# Mutating a minibinder against a response regulator

Target, a response regulator transcription factor from Alphaproteobacteria: MPGHHQRVLIVDDDKAVREALEFALRLQGFCVRVYSGGQELLAGGDLDTAGCVIVDDRMPDMDGLELIDQLRRRAIPVPAILMTSHVTDRLQAQAAVAGVQVVLEKPFLENALAASIQTILGAPDCLPGT

Starting binder, an 80-residue minibinder: SSSYYELLELFAKGGGGYLYFAQELYEEGLQDKLSILSDEELNTLKDLVREADKIEDKEEKIEKFREARDYVKERVKANQ

The two are predicted to dock like this:
Amino acid sequence: MPGHHQRVLIVDDDKAVREALEFALRLQGFCVRVYSGGQELLAGGDLDTAGCVIVDDRMPDMDGLELIDQLRRRAIPVPAILMTSHVTDRLQAQAAVAGVQVVLEKPFLENALAASIQTILGAPDCLPGT
Amino acid sequence: SSSYYELLELFAKGGGGYLYFAQELYEEGLQDKLSILSDEELNTLKDLVREADKIEDKEEKIEKFREARDYVKERVKANQ
Repeated sequence: MPGHHQRVLIVDDDKAVREALEFALRLQGFCVRVYSGGQELLAGGDLDTAGCVIVDDRMPDMDGLELIDQLRRRAIPVPAILMTSHVTDRLQAQAAVAGVQVVLEKPFLENALAASIQTILGAPDCLPGT
Repeated sequence: SSSYYELLELFAKGGGGYLYFAQELYEEGLQDKLSILSDEELNTLKDLVREADKIEDKEEKIEKFREARDYVKERVKANQ
């Protein structure tokens, strides 16, 4: 099996959200990379080691569901978590059709995000230097 | 200081409320200024965020975390 898929990729155009998630999840032991938009993620070299992608619903360059569609068109089956400021029945239905693992509402006031990542990846085991 | 690392441990092992508090600090550019707080100030902050994390009502929890963020903001300003 090539490489261990442990990296959490976070895509959000809000710098404070990106940096807070990176900070907190790294303290919890996850290997984390952050991106300011969908194009930056798609251009990066981290998709082959990605164990999970966490994508904001609305971003200036492309919406989160479009980013997930682009990943699937590239035959990248990485599990996805969608983040949004406002959950609606329509968004939940669209996310389910897209195969999103879970839709989570910001702000994250409980441990739903970390719990969802652990369900996908198992216990965090990021080694120093990654 | 030891109080600073105890606060970091709350971020690592606490619930999602500590993630929201980190977001509030990053919004104000305060995230890299926690280390200039005294041990006493860091202990006060630790108590504020623990109190906030126990609140069940979402709006009250948010306001309590904002109180903790404002405490950091005021103490950082006082120490500069």

The site combines a helical face of the target, including Ala16, Val17, Ala20, Phe23 and Leu27, with a loop running from Pro107 to Asn111. Acidic Asp14 lies at one edge. The binder lays helix 2 across this surface, while helix 1 reaches the target's Phe23 and Leu27 and helix 5 meets its Leu109.

All structures and binding effects described here are computed, not measured. Each variant is compared with the parent sequence, the best design up to that point.

## E27Q

E27Q is predicted to impair binding. The binder's Glu27, in helix 2, rests on the target's Ala16, close to the like charge of Asp14. Glutamine removes that repulsion, yet the variant cannot be placed reliably on the target, so contacts offer no explanation.

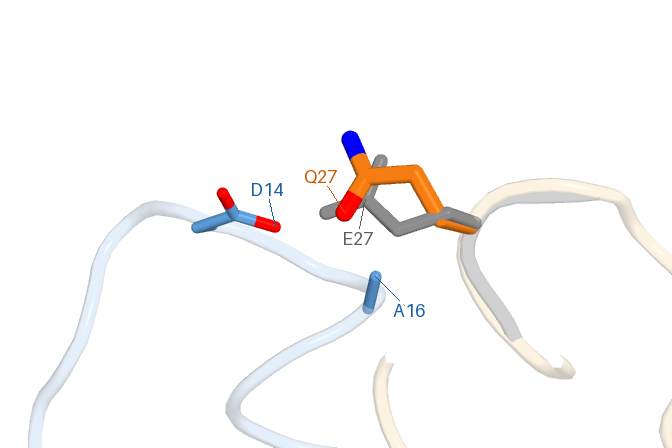
E27Q beside the target's Asp14 and Ala16, with the old side chain gray, the new one orange and target residues blue. These views use one predicted model apiece and draw its polar contacts as dashes; some don't hold up in repeat predictions, and the text doesn't count them.

## E27R

E27R gives a predicted gain. Arginine keeps the contact with the target's Ala16 and forms a salt bridge with Asp14. Since neutral glutamine does not help, the benefit probably comes from adding an attraction rather than merely removing a repulsion. E27R enters the parent sequence.

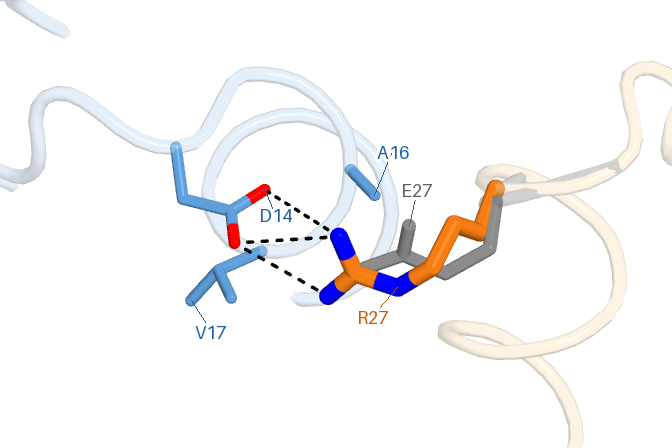
E27R with the target's Asp14, Ala16 and Val17.

## Q23E

Q23E is computed to be favorable and is carried forward. In helix 2, glutamate lies against the target's Ala16 and Val17 just as glutamine does, but also brings a negative charge near Asp14. That would ordinarily be a cost, and the contacts do not account for the gain.

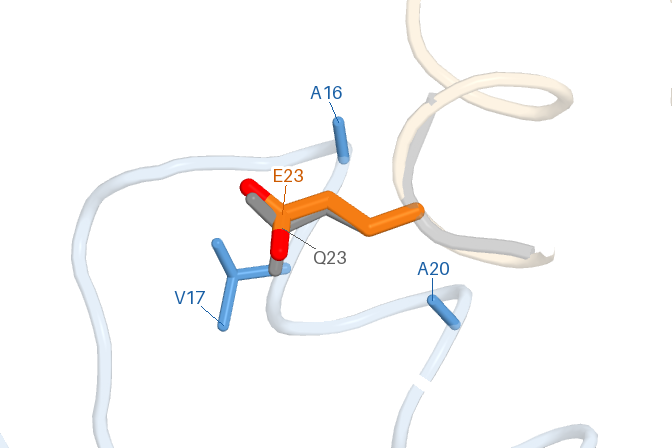
Q23E with the target's Ala16, Val17 and Ala20.

## G16V

G16V produces a large predicted loss, leaving no dependable model of the complex. The backbone of the binder's Gly16, in the loop before helix 2, hydrogen-bonds to the target's Glu110 and Asn111. Glycine fits tight spaces and unusual backbone angles, which branched valine may be unable to do here.

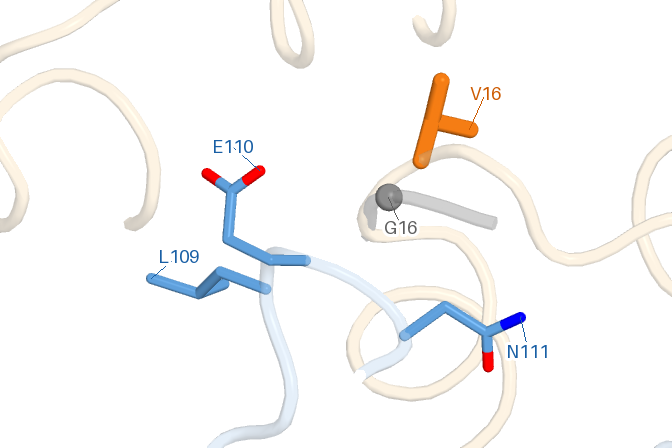
G16V with the target's Leu109, Glu110 and Asn111.

## Y20V

With Y20V, the design is expected to be a weaker binder. Valine still touches the target's Pro107 and Leu109, but probably covers them less well than an aromatic ring. The binder's neighboring Leu19 shifts from the target's Ala20 to Ala24, and Gly16 loses its hydrogen bond to the target's Asn111.

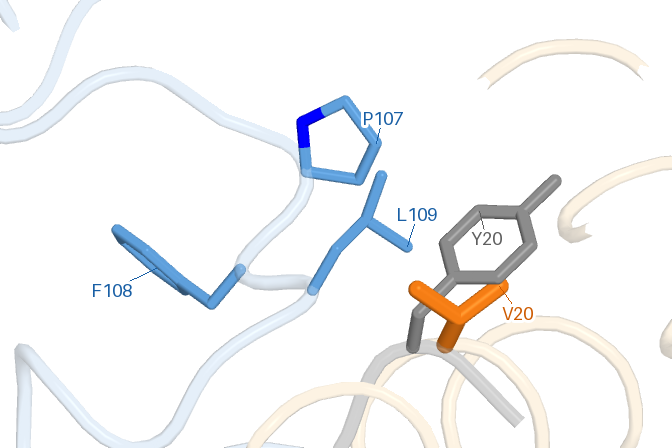
Y20V with the target's Pro107, Phe108 and Leu109.

## F11V

F11V is computed to be unfavorable. The binder's Phe11, in helix 1, leans on the target's Phe23, which the shorter valine only grazes. A new hydrogen bond from the backbone of the binder's Ala12 to the target's Gln28 apparently fails to repay the lost aromatic contact.

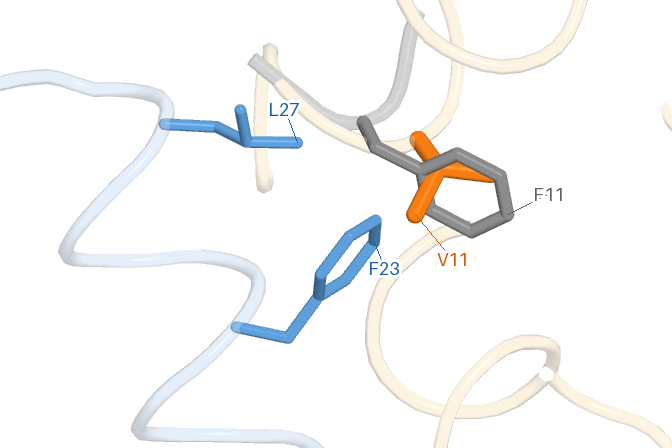
F11V with the target's Phe23 and Leu27.

## G14S/A22L/Y26R

G14S/A22L/Y26R is predicted to impair binding severely, and no reliable arrangement emerges. In the parent sequence, Gly14 and Ala22 only brush the target, whereas Tyr26 spreads over the target's Ala16, Glu19, Ala20 and Phe23. Losing that ring is a plausible cause, but the mutations cannot be separated.

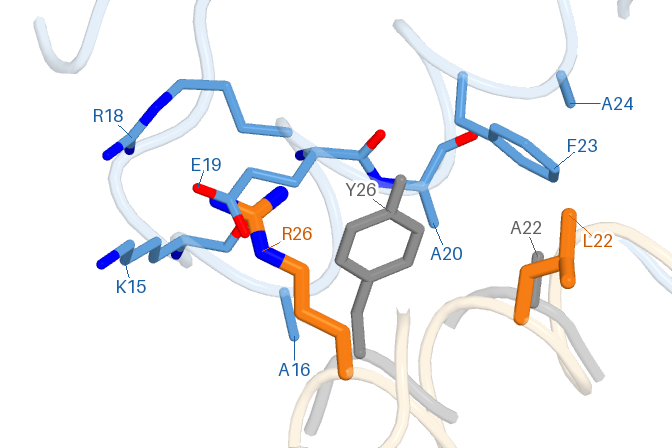
Y26R and A22L laid onto the parent's pose, with target residues including Ala16, Glu19, Ala20 and Phe23.

## R27A/I62T

R27A/I62T brings a large predicted loss, with the binder's placement uncertain. Alanine cannot make Arg27's salt bridge to the target's Asp14, and threonine offers less nonpolar surface than Ile62, which contacts the target's Pro107 and Leu109 from helix 5. Either change could contribute.

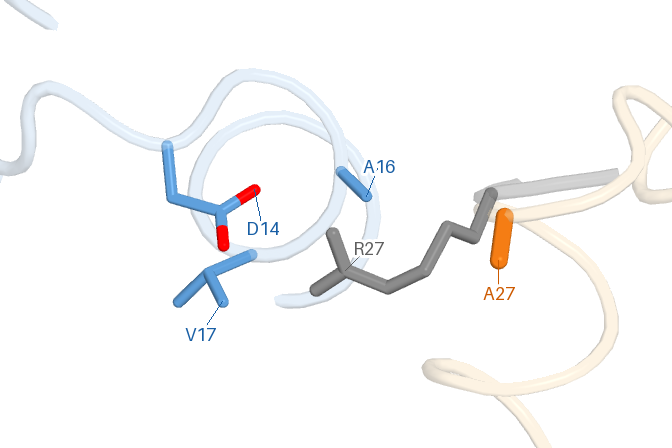
R27A laid onto the parent's pose, with the target's Asp14, Ala16 and Val17.

## L19V/Y20W/K61L

L19V/Y20W/K61L is expected to be a much weaker binder and yields no trustworthy complex. Valine shortens Leu19, which reaches the target's Ala20, Leu21 and Phe108, while tryptophan enlarges the ring beside Pro107 and Leu109. Leucine cannot reproduce Lys61's hydrogen bond to the target's Leu109 backbone or its salt bridge with Glu110. The individual costs are unknown.

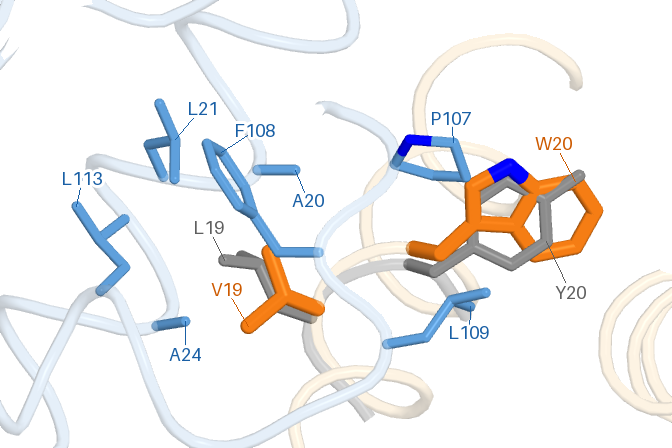
L19V and Y20W laid onto the parent's pose, with target residues including Leu21, Pro107, Phe108 and Leu109.

## E23I

E23I leaves predicted binding about the same. Isoleucine removes the charge near the target's Asp14, keeps Val17 and trades Ala16 for Ala20 and Phe108. Meanwhile, the binder's Leu19 leaves the target's Ala20, and Gly16 loses its bond to the target's Asn111. These changes may cancel, and Glu23 stays.

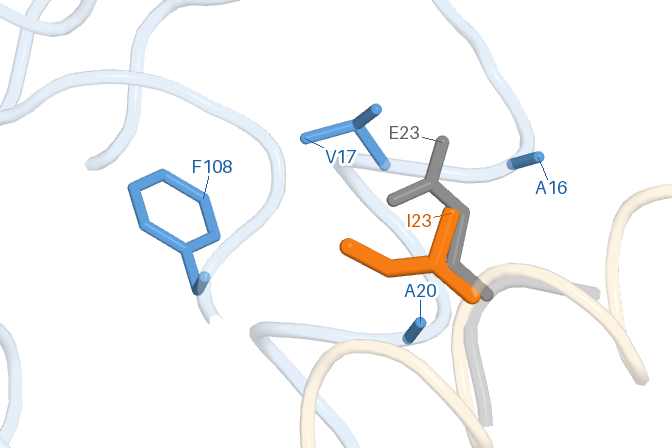
E23I with the target's Ala16, Val17, Ala20 and Phe108.

## A22I/I62K

A22I/I62K is predicted to improve binding. Where the binder's Ala22 hardly reaches the target's Ala20 and Phe23, isoleucine sits against both. Lys62 keeps the target's Leu109 but gives up Pro107. The binder also loses the packing of Phe11 and the bond from Gly16 to the target's Asn111. Filling the space at position 22 may outweigh these losses, though neither mutation is tested alone. Both join the parent sequence.

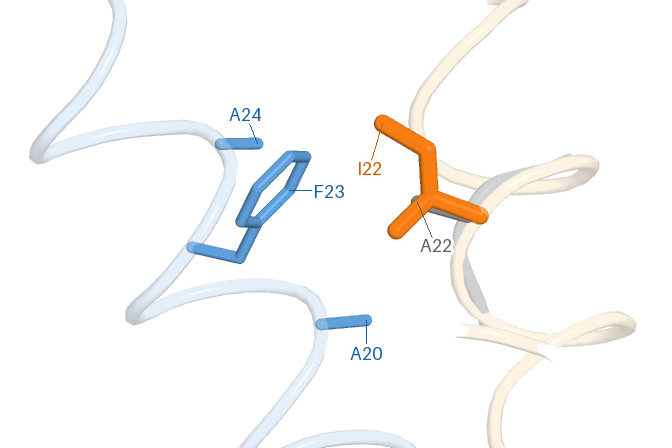
A22I with the target's Ala20, Phe23 and Ala24.

## G16P/E23Y/Y26Q

G16P/E23Y/Y26Q is computed to be strongly unfavorable. Proline has no backbone NH, and Gly16's hydrogen bond with the target's Glu110 disappears. The binder's Tyr23 keeps the target's Ala16 and Val17, but Gln26 falls short of Phe23. The Arg27 salt bridge and Lys61's bond to the target's Leu109 also go. This widespread disruption seems to outweigh new contacts from the binder's Gly14 and Gln31.

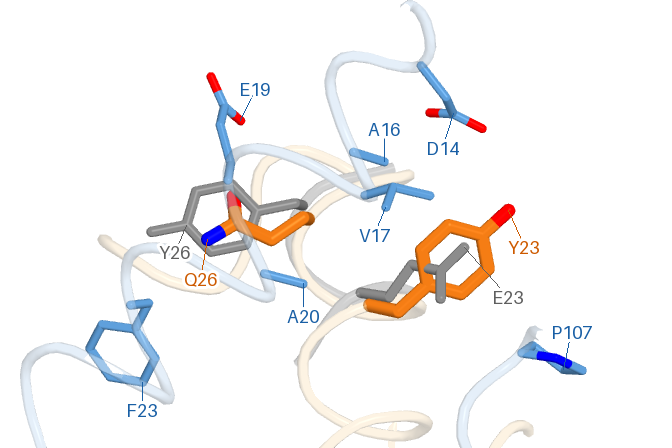
Y26Q and E23Y with target residues including Asp14, Ala16, Val17 and Phe23.

## A12R/Y20F/Q31M

A12R/Y20F/Q31M yields a predicted gain. The binder's Arg12 extends alanine's contact with the target's Leu27 to Gln28. Phe20 keeps the target's Pro107 and Leu109 and adds a hydrogen bond between its own backbone and that of Phe108. In helix 3, Gln31 has no lasting contact, whereas methionine reaches the target's Phe23, as does the binder's Leu8. Fuller nonpolar coverage may explain the gain, and all three mutations are kept.

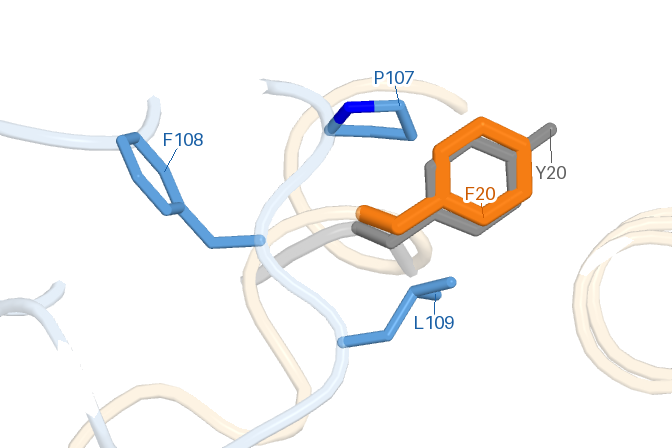
Y20F with the target's Pro107, Phe108 and Leu109.

## F11D/E23R/K58R

For F11D/E23R/K58R the predicted loss is large, and the binding mode is unresolved. Aspartate replaces a ring that skirts the target's nonpolar Phe23 and Leu27, arginine reverses the charge near Asp14, and Lys58, which rests on the target's Leu109, becomes bulkier. A charge beside the nonpolar patch may be costly, but no mutation can be singled out.

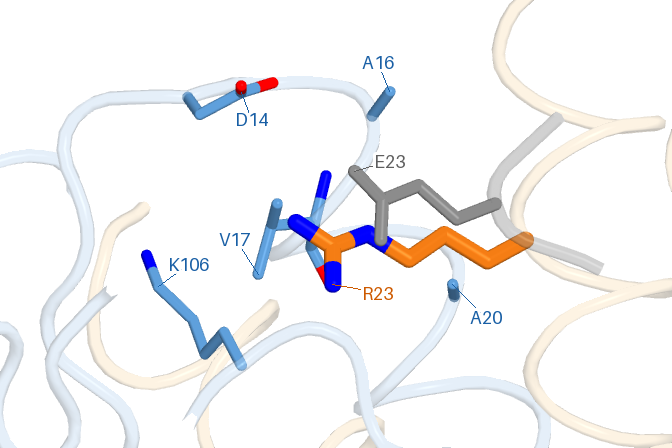
E23R laid onto the parent's pose, with target residues including Asp14, Ala16 and Val17.

## R12E

R12E is computed to be roughly neutral. Glutamate keeps the target's Leu27 but not Gln28. The binder's Gly16 regains its bond to the target's Asn111, while Leu19 loses the target's Ala20. Tolerance of a charge reversal suggests that arginine's charge contributes little. The parent sequence retains Arg12.

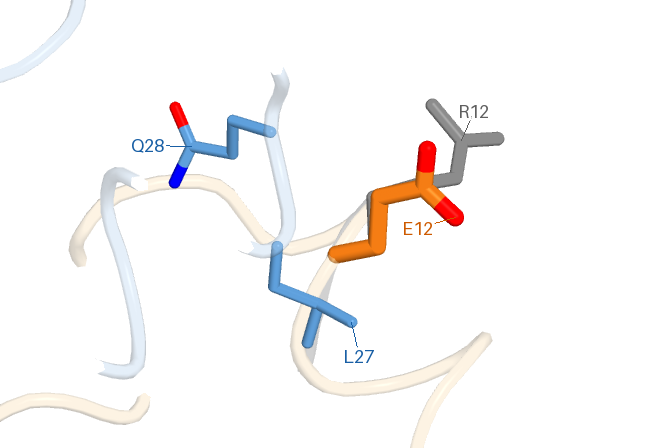
R12E with the target's Leu27 and Gln28.

## L19Y/F20I

L19Y/F20I is expected to weaken binding. The binder's Tyr19 gains a hydrogen bond to the target's Gln28 but loses Ala20. Ile20 holds only the target's Pro107, giving up Leu109 and the backbone bond with Phe108. The binder's Lys61 and Lys62 also release Leu109. As with Y20V, the loss of the ring may weaken the hold on this loop.

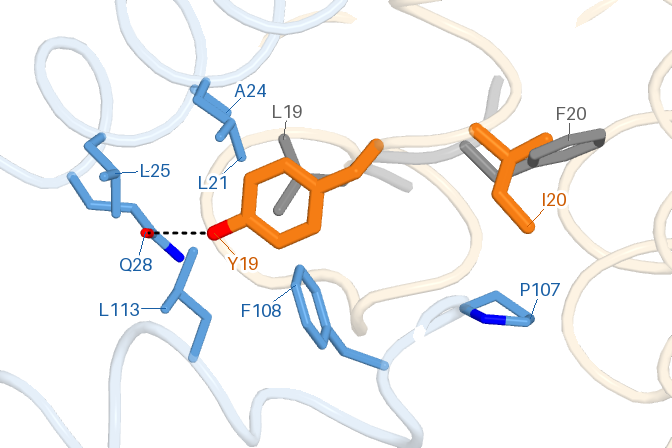
L19Y and F20I with target residues including Leu21, Gln28, Pro107 and Phe108.

## R12I/E23F

R12I/E23F is predicted to impair binding sharply. The binder's Ile12 keeps only the target's Leu27, while the new ring at position 23 reaches the target's Val17, Ala20, Leu21 and Phe108. The binder's Gly16 and Gly17 gain hydrogen bonds, but Phe20 loses its backbone bond, Leu8 leaves the target's Phe23 and Leu19 leaves Ala24. The ring may crowd its neighbors, though its effect is not isolated.

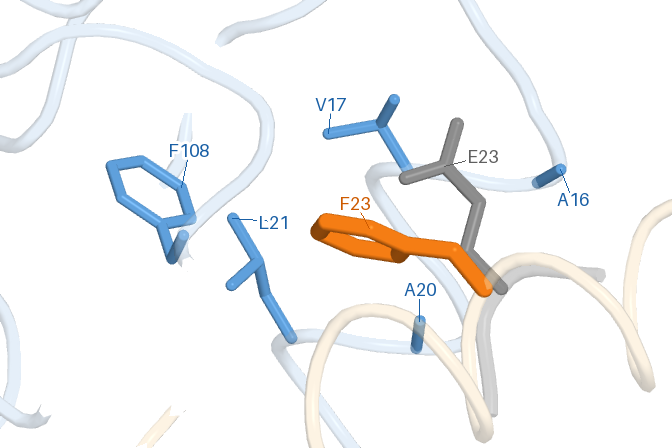
E23F with the target's Ala16, Val17, Ala20, Leu21 and Phe108.

## E23Q

E23Q makes no appreciable difference to predicted binding, so Glu23 remains. Glutamine keeps the target's Ala16 and Val17 without placing a charge near Asp14. The earlier advantage of glutamate therefore does not recur in this background, which argues against a firm need for an acid.

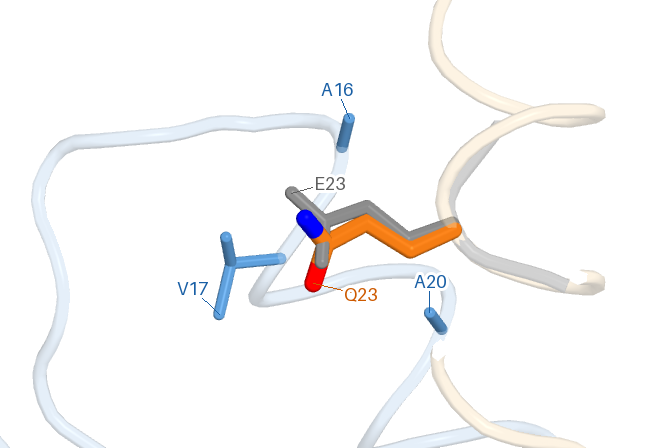
E23Q with the target's Ala16, Val17 and Ala20.

## The resulting design

The best design carries A12R/Y20F/A22I/Q23E/E27R/Q31M/I62K. It is expected to be a much stronger binder than the start, and its interface is modelled with confidence.

Final sequence: SSSYYELLELFRKGGGGYLFFIEELYREGLMDKLSILSDEELNTLKDLVREADKIEDKEEKKEKFREARDYVKERVKANQ

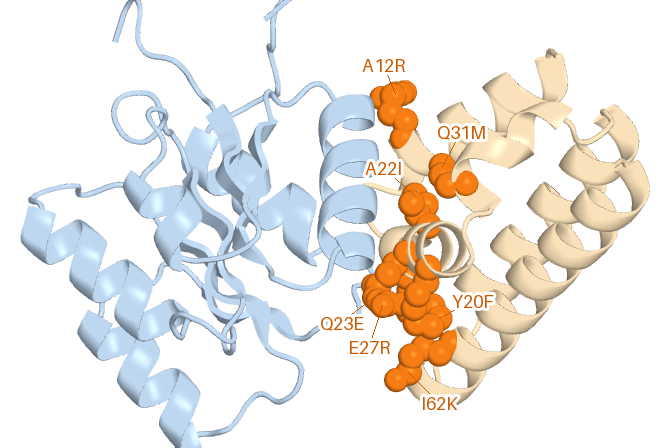
The final complex, with the target pale blue, the binder pale orange and side chains that differ from the start as orange spheres.

## What this target wants from a binder

The predictions favor broad nonpolar coverage of the target's helical face, chiefly from the binder's Leu19, Ile22 and Tyr26, with Leu8 and Met31 also meeting the target's Phe23. Support for these residues comes from contacts and combined mutations. The clearest single-mutation preference is for arginine at binder position 27, pairing with the target's Asp14.

At the target's loop, the models favor glycine at binder position 16 and phenylalanine or tyrosine at 20, against the target's Pro107 and Leu109. The binder's Lys58, Lys61, Lys62 and Phe65 gather around Leu109, and Lys61 also hydrogen-bonds to its backbone.

Binder position 12 tolerates either charge, and position 23 accepts glutamate, glutamine or isoleucine, although every combination placing an aromatic residue or arginine there is computed to be strongly unfavorable. The predictions argue against valine at binder positions 11, 16 and 20 and glutamine at 27, and, less directly, against replacing Tyr26 or Lys61.